The binder in this run, a nanobody, covers a patch of a bacterial DUF503 domain-containing protein where a helix lies beside a strand. Hydrophobic side chains occupy the middle of the patch, with acidic ones around them.

Target sequence: MHVGTCEIRLRLHQIDSLKAKRGICKSLVAQLRNRFNVSVSEVEHLDSKEYLGLGIGSVSSSKAVIDQSFMRILEVLSDDRRFEVEDYAQTYL

Starting nanobody: QVQLQESGGGLVQPGGSLRLSCAASGLTSSRYIWSWYRQAPGKERELVATTNIRTDSTQYADSVKGRFTISRDNAKNTVSLQMNSLKPEDTAVYYCNLFAFVSGKFQFYWGQGTQVTVSS

This is the structural model for those sequences.
Amino acid sequence: MHVGTCEIRLRLHQIDSLKAKRGICKSLVAQLRNRFNVSVSEVEHLDSKEYLGLGIGSVSSSKAVIDQSFMRILEVLSDDRRFEVEDYAQTYL
Amino acid sequence: QVQLQESGGGLVQPGGSLRLSCAASGLTSSRYIWSWYRQAPGKERELVATTNIRTDSTQYADSVKGRFTISRDNAKNTVSLQMNSLKPEDTAVYYCNLFAFVSGKFQFYWGQGTQVTVSS
Repeated sequence: MHVGTCEIRLRLHQIDSLKAKRGICKSLVAQLRNRFNVSVSEVEHLDSKEYLGLGIGSVSSSKAVIDQSFMRILEVLSDDRRFEVEDYAQTYL
Repeated sequence: QVQLQESGGGLVQPGGSLRLSCAASGLTSSRYIWSWYRQAPGKERELVATTNIRTDSTQYADSVKGRFTISRDNAKNTVSLQMNSLKPEDTAVYYCNLFAFVSGKFQFYWGQGTQVTVSS
């Protein structure tokens, strides 16, 4: 059994309130959970209107499957116009 | 188009060192993240190291911490992996990987790989 984590920092575009950010975050988390076999939540930058820090966890018998999932998630996020991928870091436990 | 070319692989004795390099051609962005991956025969590909040109952040797999160092030369659009204290379990094909902002979005690019063999 392998467990992988991916932390992703997103730069948000022109957000006026934390309420608006939470709406984006809820939509994004639901989208990722529906499309991928992952656990996902906001884990950093909770009080920032400029950044959204996602934490993603995946479990599989294959590190390659986890790696593929994280790469596909990053591609999906890169196509979203509400934010930009600024950085990411992945680790296997 | 962006193309990646690895170099510097080879045969080395346990405890030895090698330096891998990867050069990007066709890269027009200053927004990218370099990674090194490796895959041993019959095993899964695994992440070795990453570095982000914008944030200057670096990360390493636990199996290589303290032995491997990722570095970059932004003027030459290259990334290097200095591998010290090499062990037989480091034997693998090493691939460079680039996650770069190109044509309005981030995309992944892969090199063809370079073989590293650690054997007495």

Nothing here was measured in a lab: the structures are computed, and each effect is judged by how a prediction scores the interface. Residues are numbered sequentially along each chain, without an antibody numbering scheme.

At the start, the binder's CDR3 and framework rest against the target's helix, while CDR1 and CDR2 meet the strand. Each candidate is built on, and compared with, the best design so far, called the baseline.

What does Phe101Tyr do in the binder's CDR3? The predicted affinity stays about the same. Neither ring makes steady contact with the target, so the added hydroxyl has no evident partner. The baseline stands.

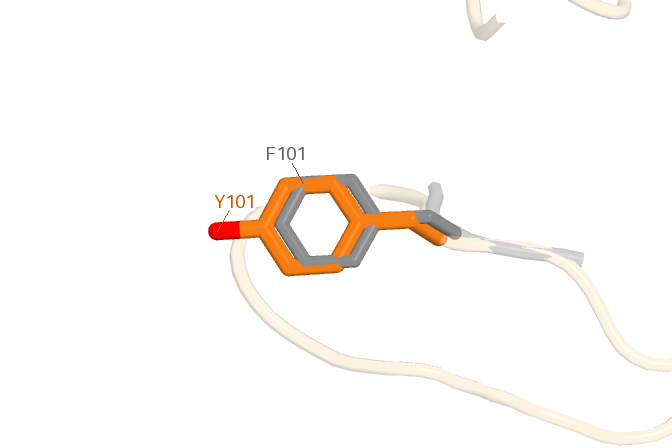
Phe101Tyr, with the old side chain in gray and the new in orange; target residues, blue in these close-ups, are too distant to be drawn. Dashes in these pictures mark polar contacts in a single prediction; the description keeps to bonds found in a majority of the models.

How does Arg31Ile/Phe106Arg fare? It brings a large predicted loss, with no reliable placement of the binder. Arg31 in CDR1 had formed a salt bridge with target Glu84, while Phe106 in CDR3 only grazed target Ser78 and Val85. Losing the bridge is a plausible cause, though this pair cannot separate the two effects.

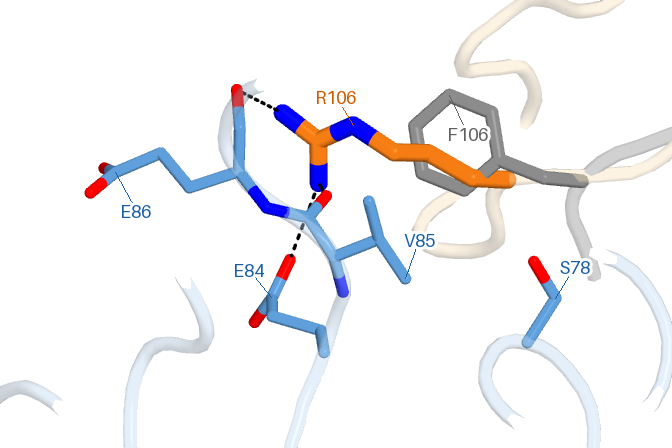
Phe106Arg with target Ser78, Glu84, Val85 and Glu86.

What about Phe108Arg, also in CDR3? Predicted affinity falls sharply, and the binding mode becomes uncertain. The phenylalanine lay against Met71, Leu74 and Glu75 of the target's helix. Arginine could in principle pair with the glutamate, but its charge is probably a poor match for the methionine and leucine.

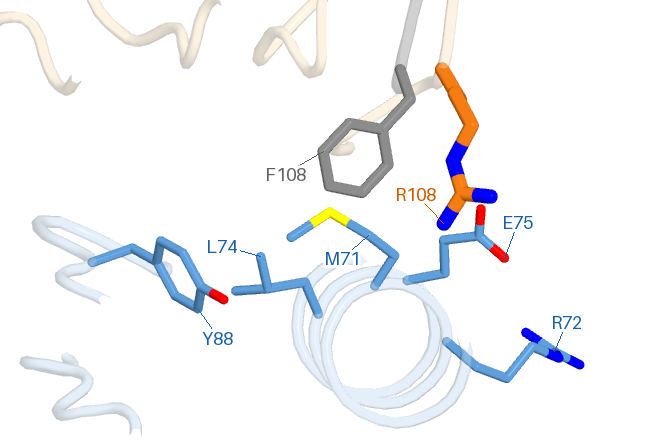
Phe108Arg with target Met71, Leu74, Glu75 and Tyr88.

How does Phe106Trp/Phe108Gly compare? It ranks far lower and yields no dependable pose. Glycine removes the ring covering target Met71 and Leu74, and a larger ring at the lightly engaged position 106 apparently cannot compensate.

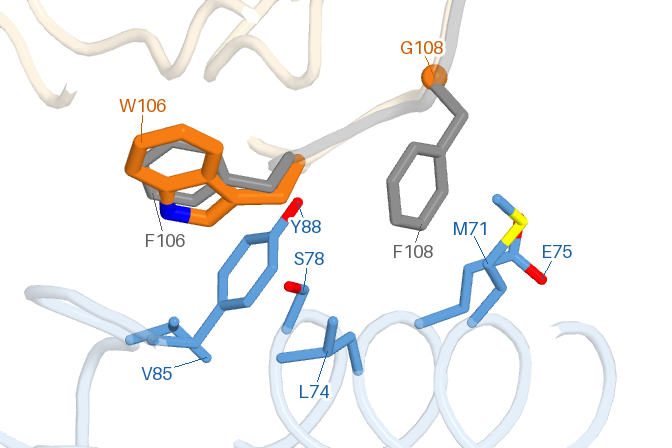
Phe106Trp/Phe108Gly laid onto the baseline pose, with target Met71, Leu74, Ser78 and Val85.

What follows from Arg54Thr/Phe108Asn? This candidate underperforms badly in silico, and its position on the target is unresolved. Arg54 in CDR2 had a salt bridge to target Glu86, although it also sat near the like charge of target Arg11. That bridge cannot survive the change, and a small polar amide replaces the ring at 108. Either could hurt.

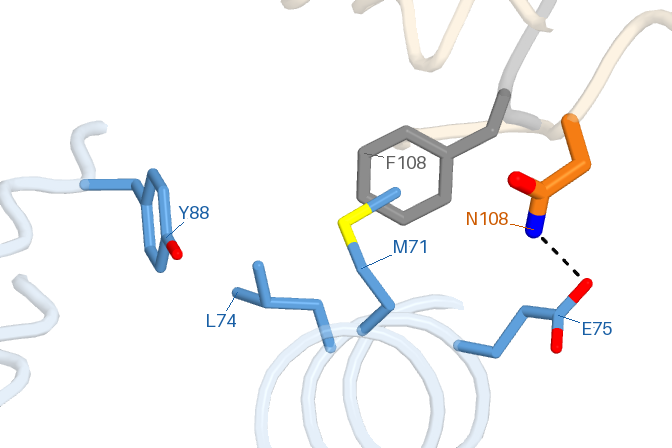
Phe108Asn with target Met71, Leu74, Glu75 and Tyr88.

Where does Phe99Thr/Phe106Ile/Phe108Tyr land? It is far inferior by the score, without a trustworthy complex. Phe99 in CDR3 had rested on target Leu74 and Tyr88, a span that threonine is probably too short to cover. With three phenylalanines changed together, we cannot tell whether tyrosine alone would be tolerated at 108.

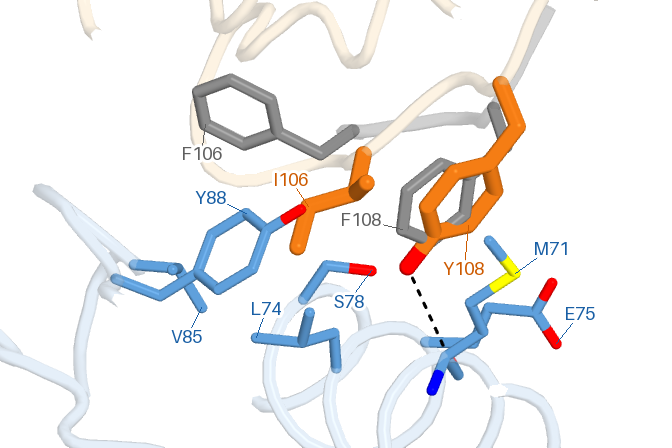
Phe108Tyr and Phe106Ile with target Met71, Leu74, Ser78 and Val85.

What is the effect of Ile33Ala/Lys105Gly? Predicted affinity increases, and this becomes the baseline. Ala33 in CDR1 still touches target Tyr88, and position 105 in CDR3 remains peripheral. Elsewhere, binder Tyr37 gains contact with target Asp67, binder Leu47 reaches target Tyr92, and the backbone of binder Ile53 hydrogen-bonds to target Asp87. Binder Asn52 loses its hydrogen bonds, and Glu44 loses one. Smaller side chains may let the nanobody settle differently, but neither mutation can take sole credit.

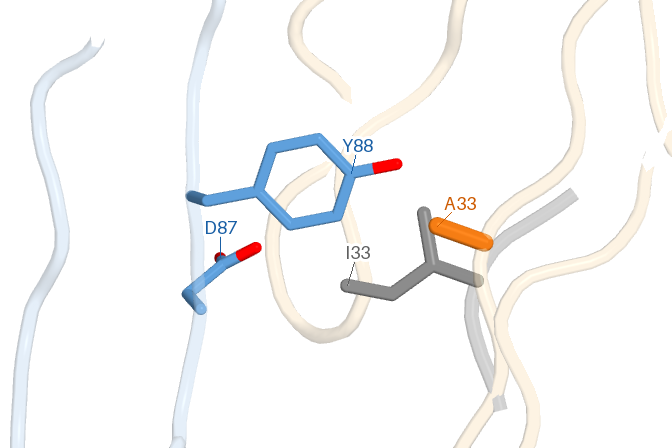
Ile33Ala with target Asp87 and Tyr88.

What does Phe101Tyr do on this background? This time it gives a predicted gain and is carried forward. The tyrosine brushes target Glu84, where phenylalanine had no steady contact. So faint a touch hardly explains the gain, but the same mutation can evidently rank differently as its surroundings change.

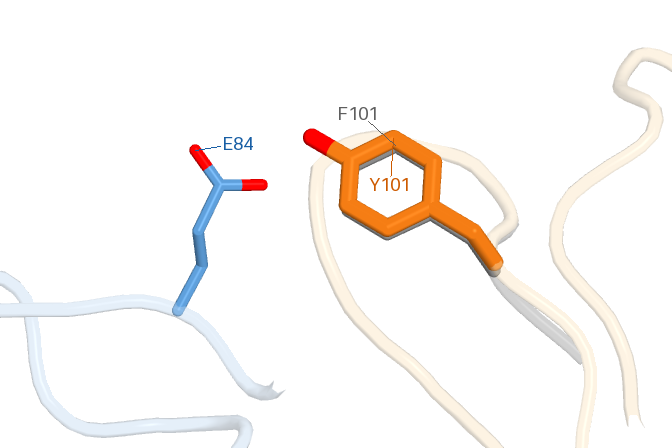
Phe101Tyr with target Glu84.

And Arg31Ile by itself? The candidate ranks far lower, with no convincing pose. In the baseline, Arg31 both pairs with target Glu84 and hydrogen-bonds to the backbone of target Val85. An isoleucine side chain can do neither, which suggests that the arginine anchors CDR1 to the strand.

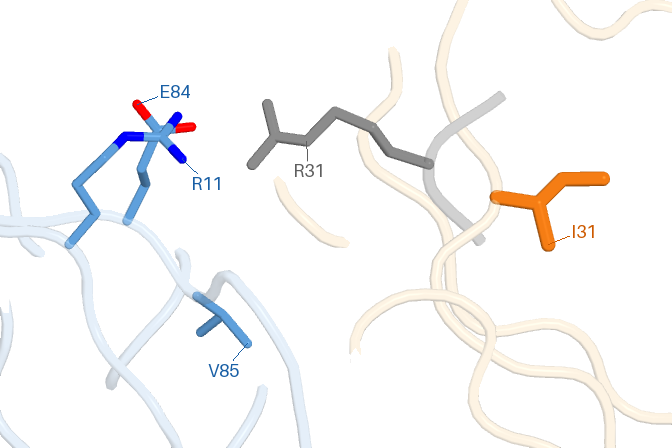
Arg31Ile laid onto the baseline pose, with target Arg11, Glu84 and Val85.

How does Ala33Tyr/Arg54Leu/Phe99Leu perform? The predicted loss is large, and the binder cannot be placed reliably. Binder Ala33 and Phe99 both touched target Tyr88, while Arg54 lay against target Glu86 and bonded through its backbone to Asp87. Adding bulk on one side of Tyr88 and removing a ring on another may spoil the fit, though the individual effects are unknown.

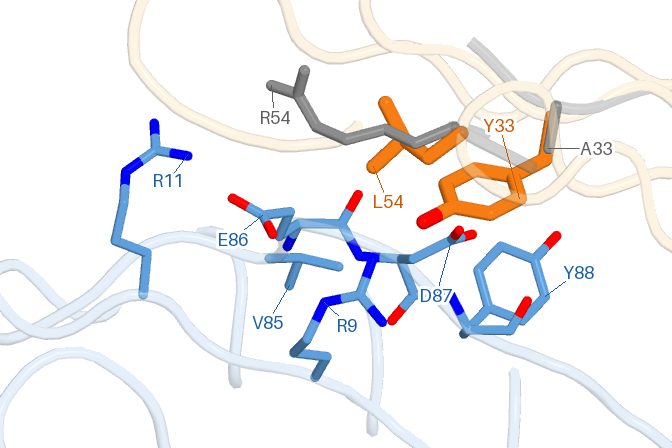
Arg54Leu and Ala33Tyr laid onto the baseline pose, with target Glu86, Asp87 and Tyr88.

What comes of Asn52Gly/Ser57Arg/Gln107Arg? It outperforms the baseline by a wide margin in silico and replaces it. Neither Ser57 in CDR2 nor Gln107 in CDR3 had a steady contact. Now Arg57 lies against target Asp87, and Arg107 runs along target Glu75 and forms a salt bridge with Asp79. Gly52 only skims Asp87, where asparagine had packed, perhaps making room for Arg57. Long, positive side chains seem suited to these acidic edges, although the gain belongs to the trio.

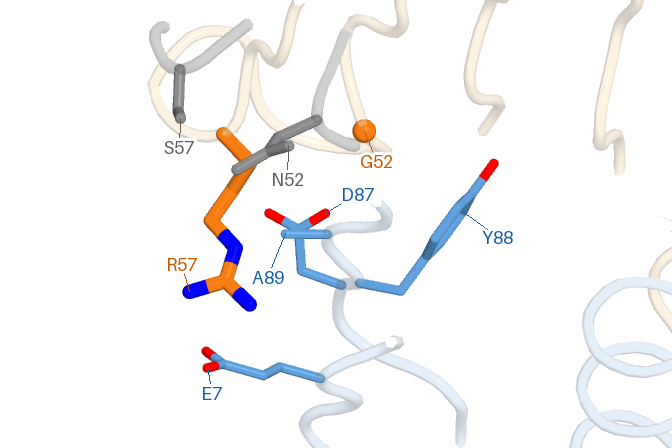
Ser57Arg and Asn52Gly with target Glu7, Asp87, Tyr88 and Ala89.

What happens with Ala33Lys/Trp34Phe in CDR1? Predicted affinity decreases steeply, and the pose shifts. Lysine loses alanine's contact with target Tyr88, and the binder's framework gives up contacts with target Asp67 and Lys63, including a salt bridge from binder Glu46. Position 34 has no steady target contact in either form, so any effect there is probably indirect, perhaps through the loop's shape.

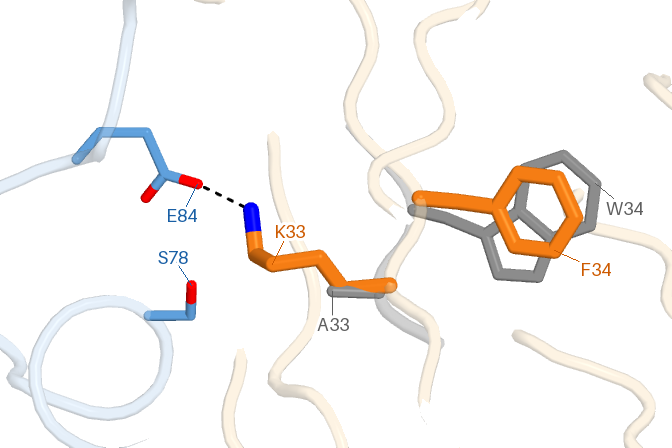
Ala33Lys/Trp34Phe with target Ser78 and Glu84, the old binder laid onto the new pose.

Where does Ile53Ser/Phe106Asp/Phe108Val rank? It comes far below the baseline, with no credible binding mode. Ile53 in CDR2 had packed against target Asp87 and Tyr88, Phe106 against Ser78, and Phe108 against Met71, Leu74 and Glu75. Each also made a backbone hydrogen bond. All three replacements are smaller, and aspartate brings negative charge to an acidic surface, so there are several possible causes.

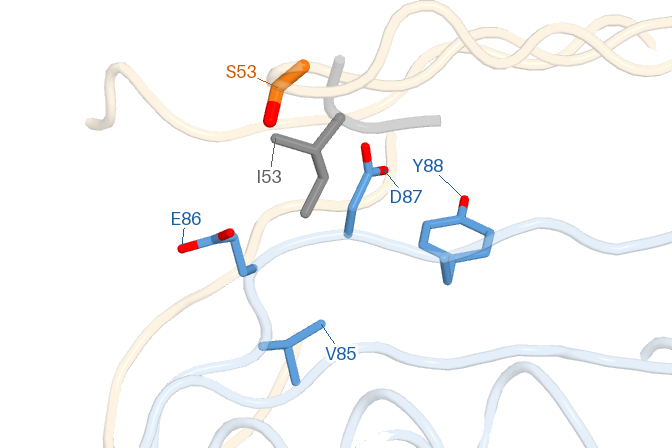
Ile53Ser laid onto the baseline pose, with target Val85, Glu86, Asp87 and Tyr88.

What does Arg54Gln/Phe99Tyr change? The result is a predicted gain and a new baseline. Tyr99 keeps the packing on target Leu74 and Tyr88 and adds a hydrogen bond to the Leu74 backbone. Gln54 gives up arginine's contacts with target Asp87, but also removes a positive charge near target Arg9. Binder Arg57 now forms a salt bridge with Asp87 and a hydrogen bond to the Tyr88 backbone. These additions seem to outweigh the losses, which include binder Ala33's packing on Tyr88 and Arg31's bond to target Val85.

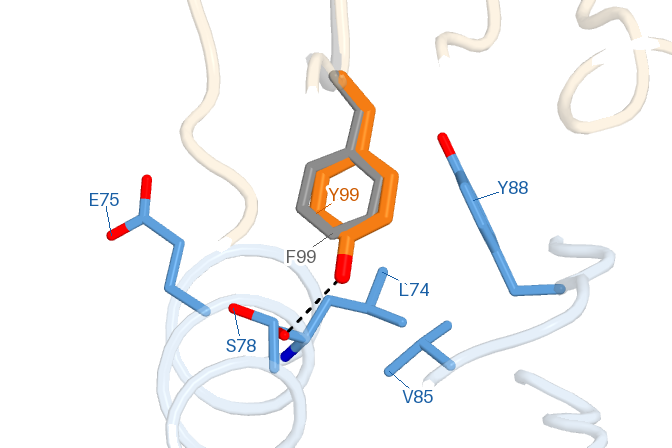
Phe99Tyr with target Leu74, Ser78, Val85 and Tyr88.

What if two positions revert, with Tyr99Phe/Gly105Lys? The score is essentially level, so the baseline stays. Phe99 loses the hydrogen bond but still covers target Leu74 and Tyr88, and binder Ile53 picks up contact with Tyr88. Lysine, like glycine, only grazes target Ser78 and Asp79. Unless the effects cancel, the ring at 99 matters more than its hydroxyl.

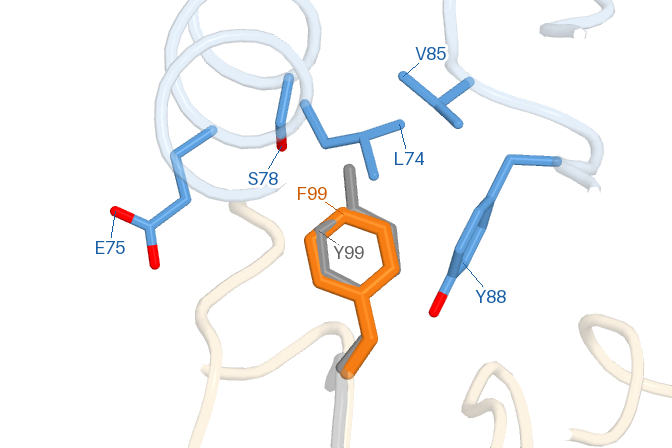
Tyr99Phe with target Leu74, Ser78, Val85 and Tyr88.

How does Arg57Ser/Tyr99Phe/Arg107Lys do? It underperforms in silico. Ser57 hydrogen-bonds to target Asp87 but lacks arginine's salt bridge and its reach to Tyr88 and Ala89. Lys107, though still positive, loses the bridge to target Asp79 and only skims Glu75. Phe99 again lacks the bond to target Leu74, but as the previous candidate tolerated that, the arginines are the likelier explanation.

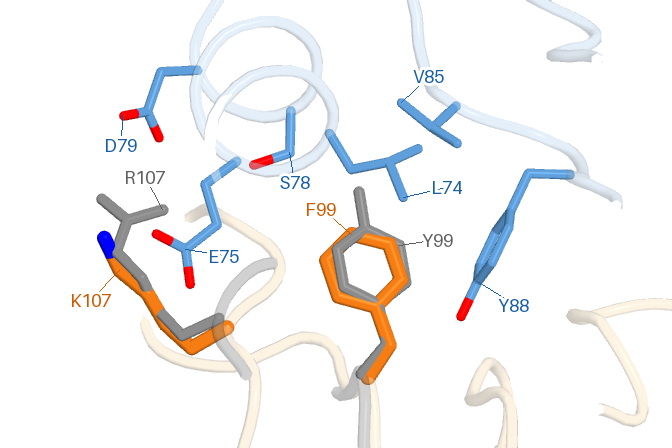
Tyr99Phe and Arg107Lys with target Leu74, Glu75, Asp79 and Tyr88.

What is the result of Gly52Ser/Arg107Leu? Predicted affinity drops a long way. Leucine cannot pair with target Asp79 and makes only slight contact with Glu75. Ser52 touches the target lightly, as glycine did, but binder Arg57 loses its bond to the target's Tyr88 backbone, and binder Glu44 lets go of target Lys63. Both the missing charge and crowding in CDR2 could contribute.

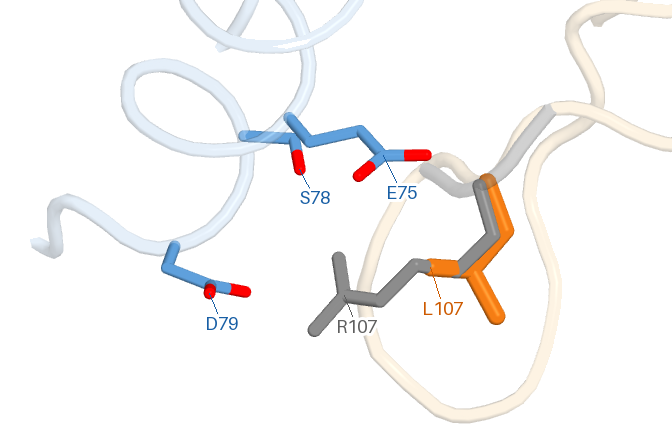
Arg107Leu with target Glu75, Ser78 and Asp79.

The best design overall is therefore the baseline set by Arg54Gln/Phe99Tyr. It carries Ile33Ala/Asn52Gly/Arg54Gln/Ser57Arg/Phe99Tyr/Phe101Tyr/Lys105Gly/Gln107Arg, ranks far higher than the start, and has a confidently predicted interface.

Final nanobody: QVQLQESGGGLVQPGGSLRLSCAASGLTSSRYAWSWYRQAPGKERELVATTGIQTDRTQYADSVKGRFTISRDNAKNTVSLQMNSLKPEDTAVYYCNLYAYVSGGFRFYWGQGTQVTVSS

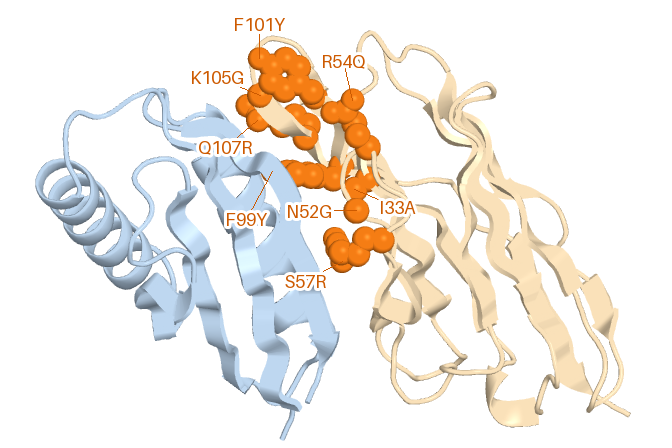
The final complex, with the target pale blue, the binder pale orange and side chains that differ from the start as orange spheres.

For this target, the predictions favor an aromatic center with arginines around it. At the center, binder Phe108 covers target Met71 and Leu74, and a phenylalanine or tyrosine at binder position 99 spans target Leu74 and Tyr88. Around them, binder Arg31, Arg57 and Arg107 pair with target Glu84, Asp87 and Asp79, respectively. Single mutations support Phe108 and Arg31, while the evidence for the others comes from combinations.

Binder Ile53 and Phe106 add packing and backbone hydrogen bonds at target Asp87 and Ser78. The framework completes the modelled interface, with Tyr37 and Trp110 on target Met71, Glu44 and Glu46 at target Lys63, and Leu47 on target Gln90 and Tyr92.

The predictions argue against losing the central rings or the three arginines, and even lysine does not reproduce the bridge at 107. More tentatively, they favor small residues at binder positions 33 and 52, tyrosine at 101, and a neutral polar side chain at 54, where a positive charge would sit close to the target's own arginines.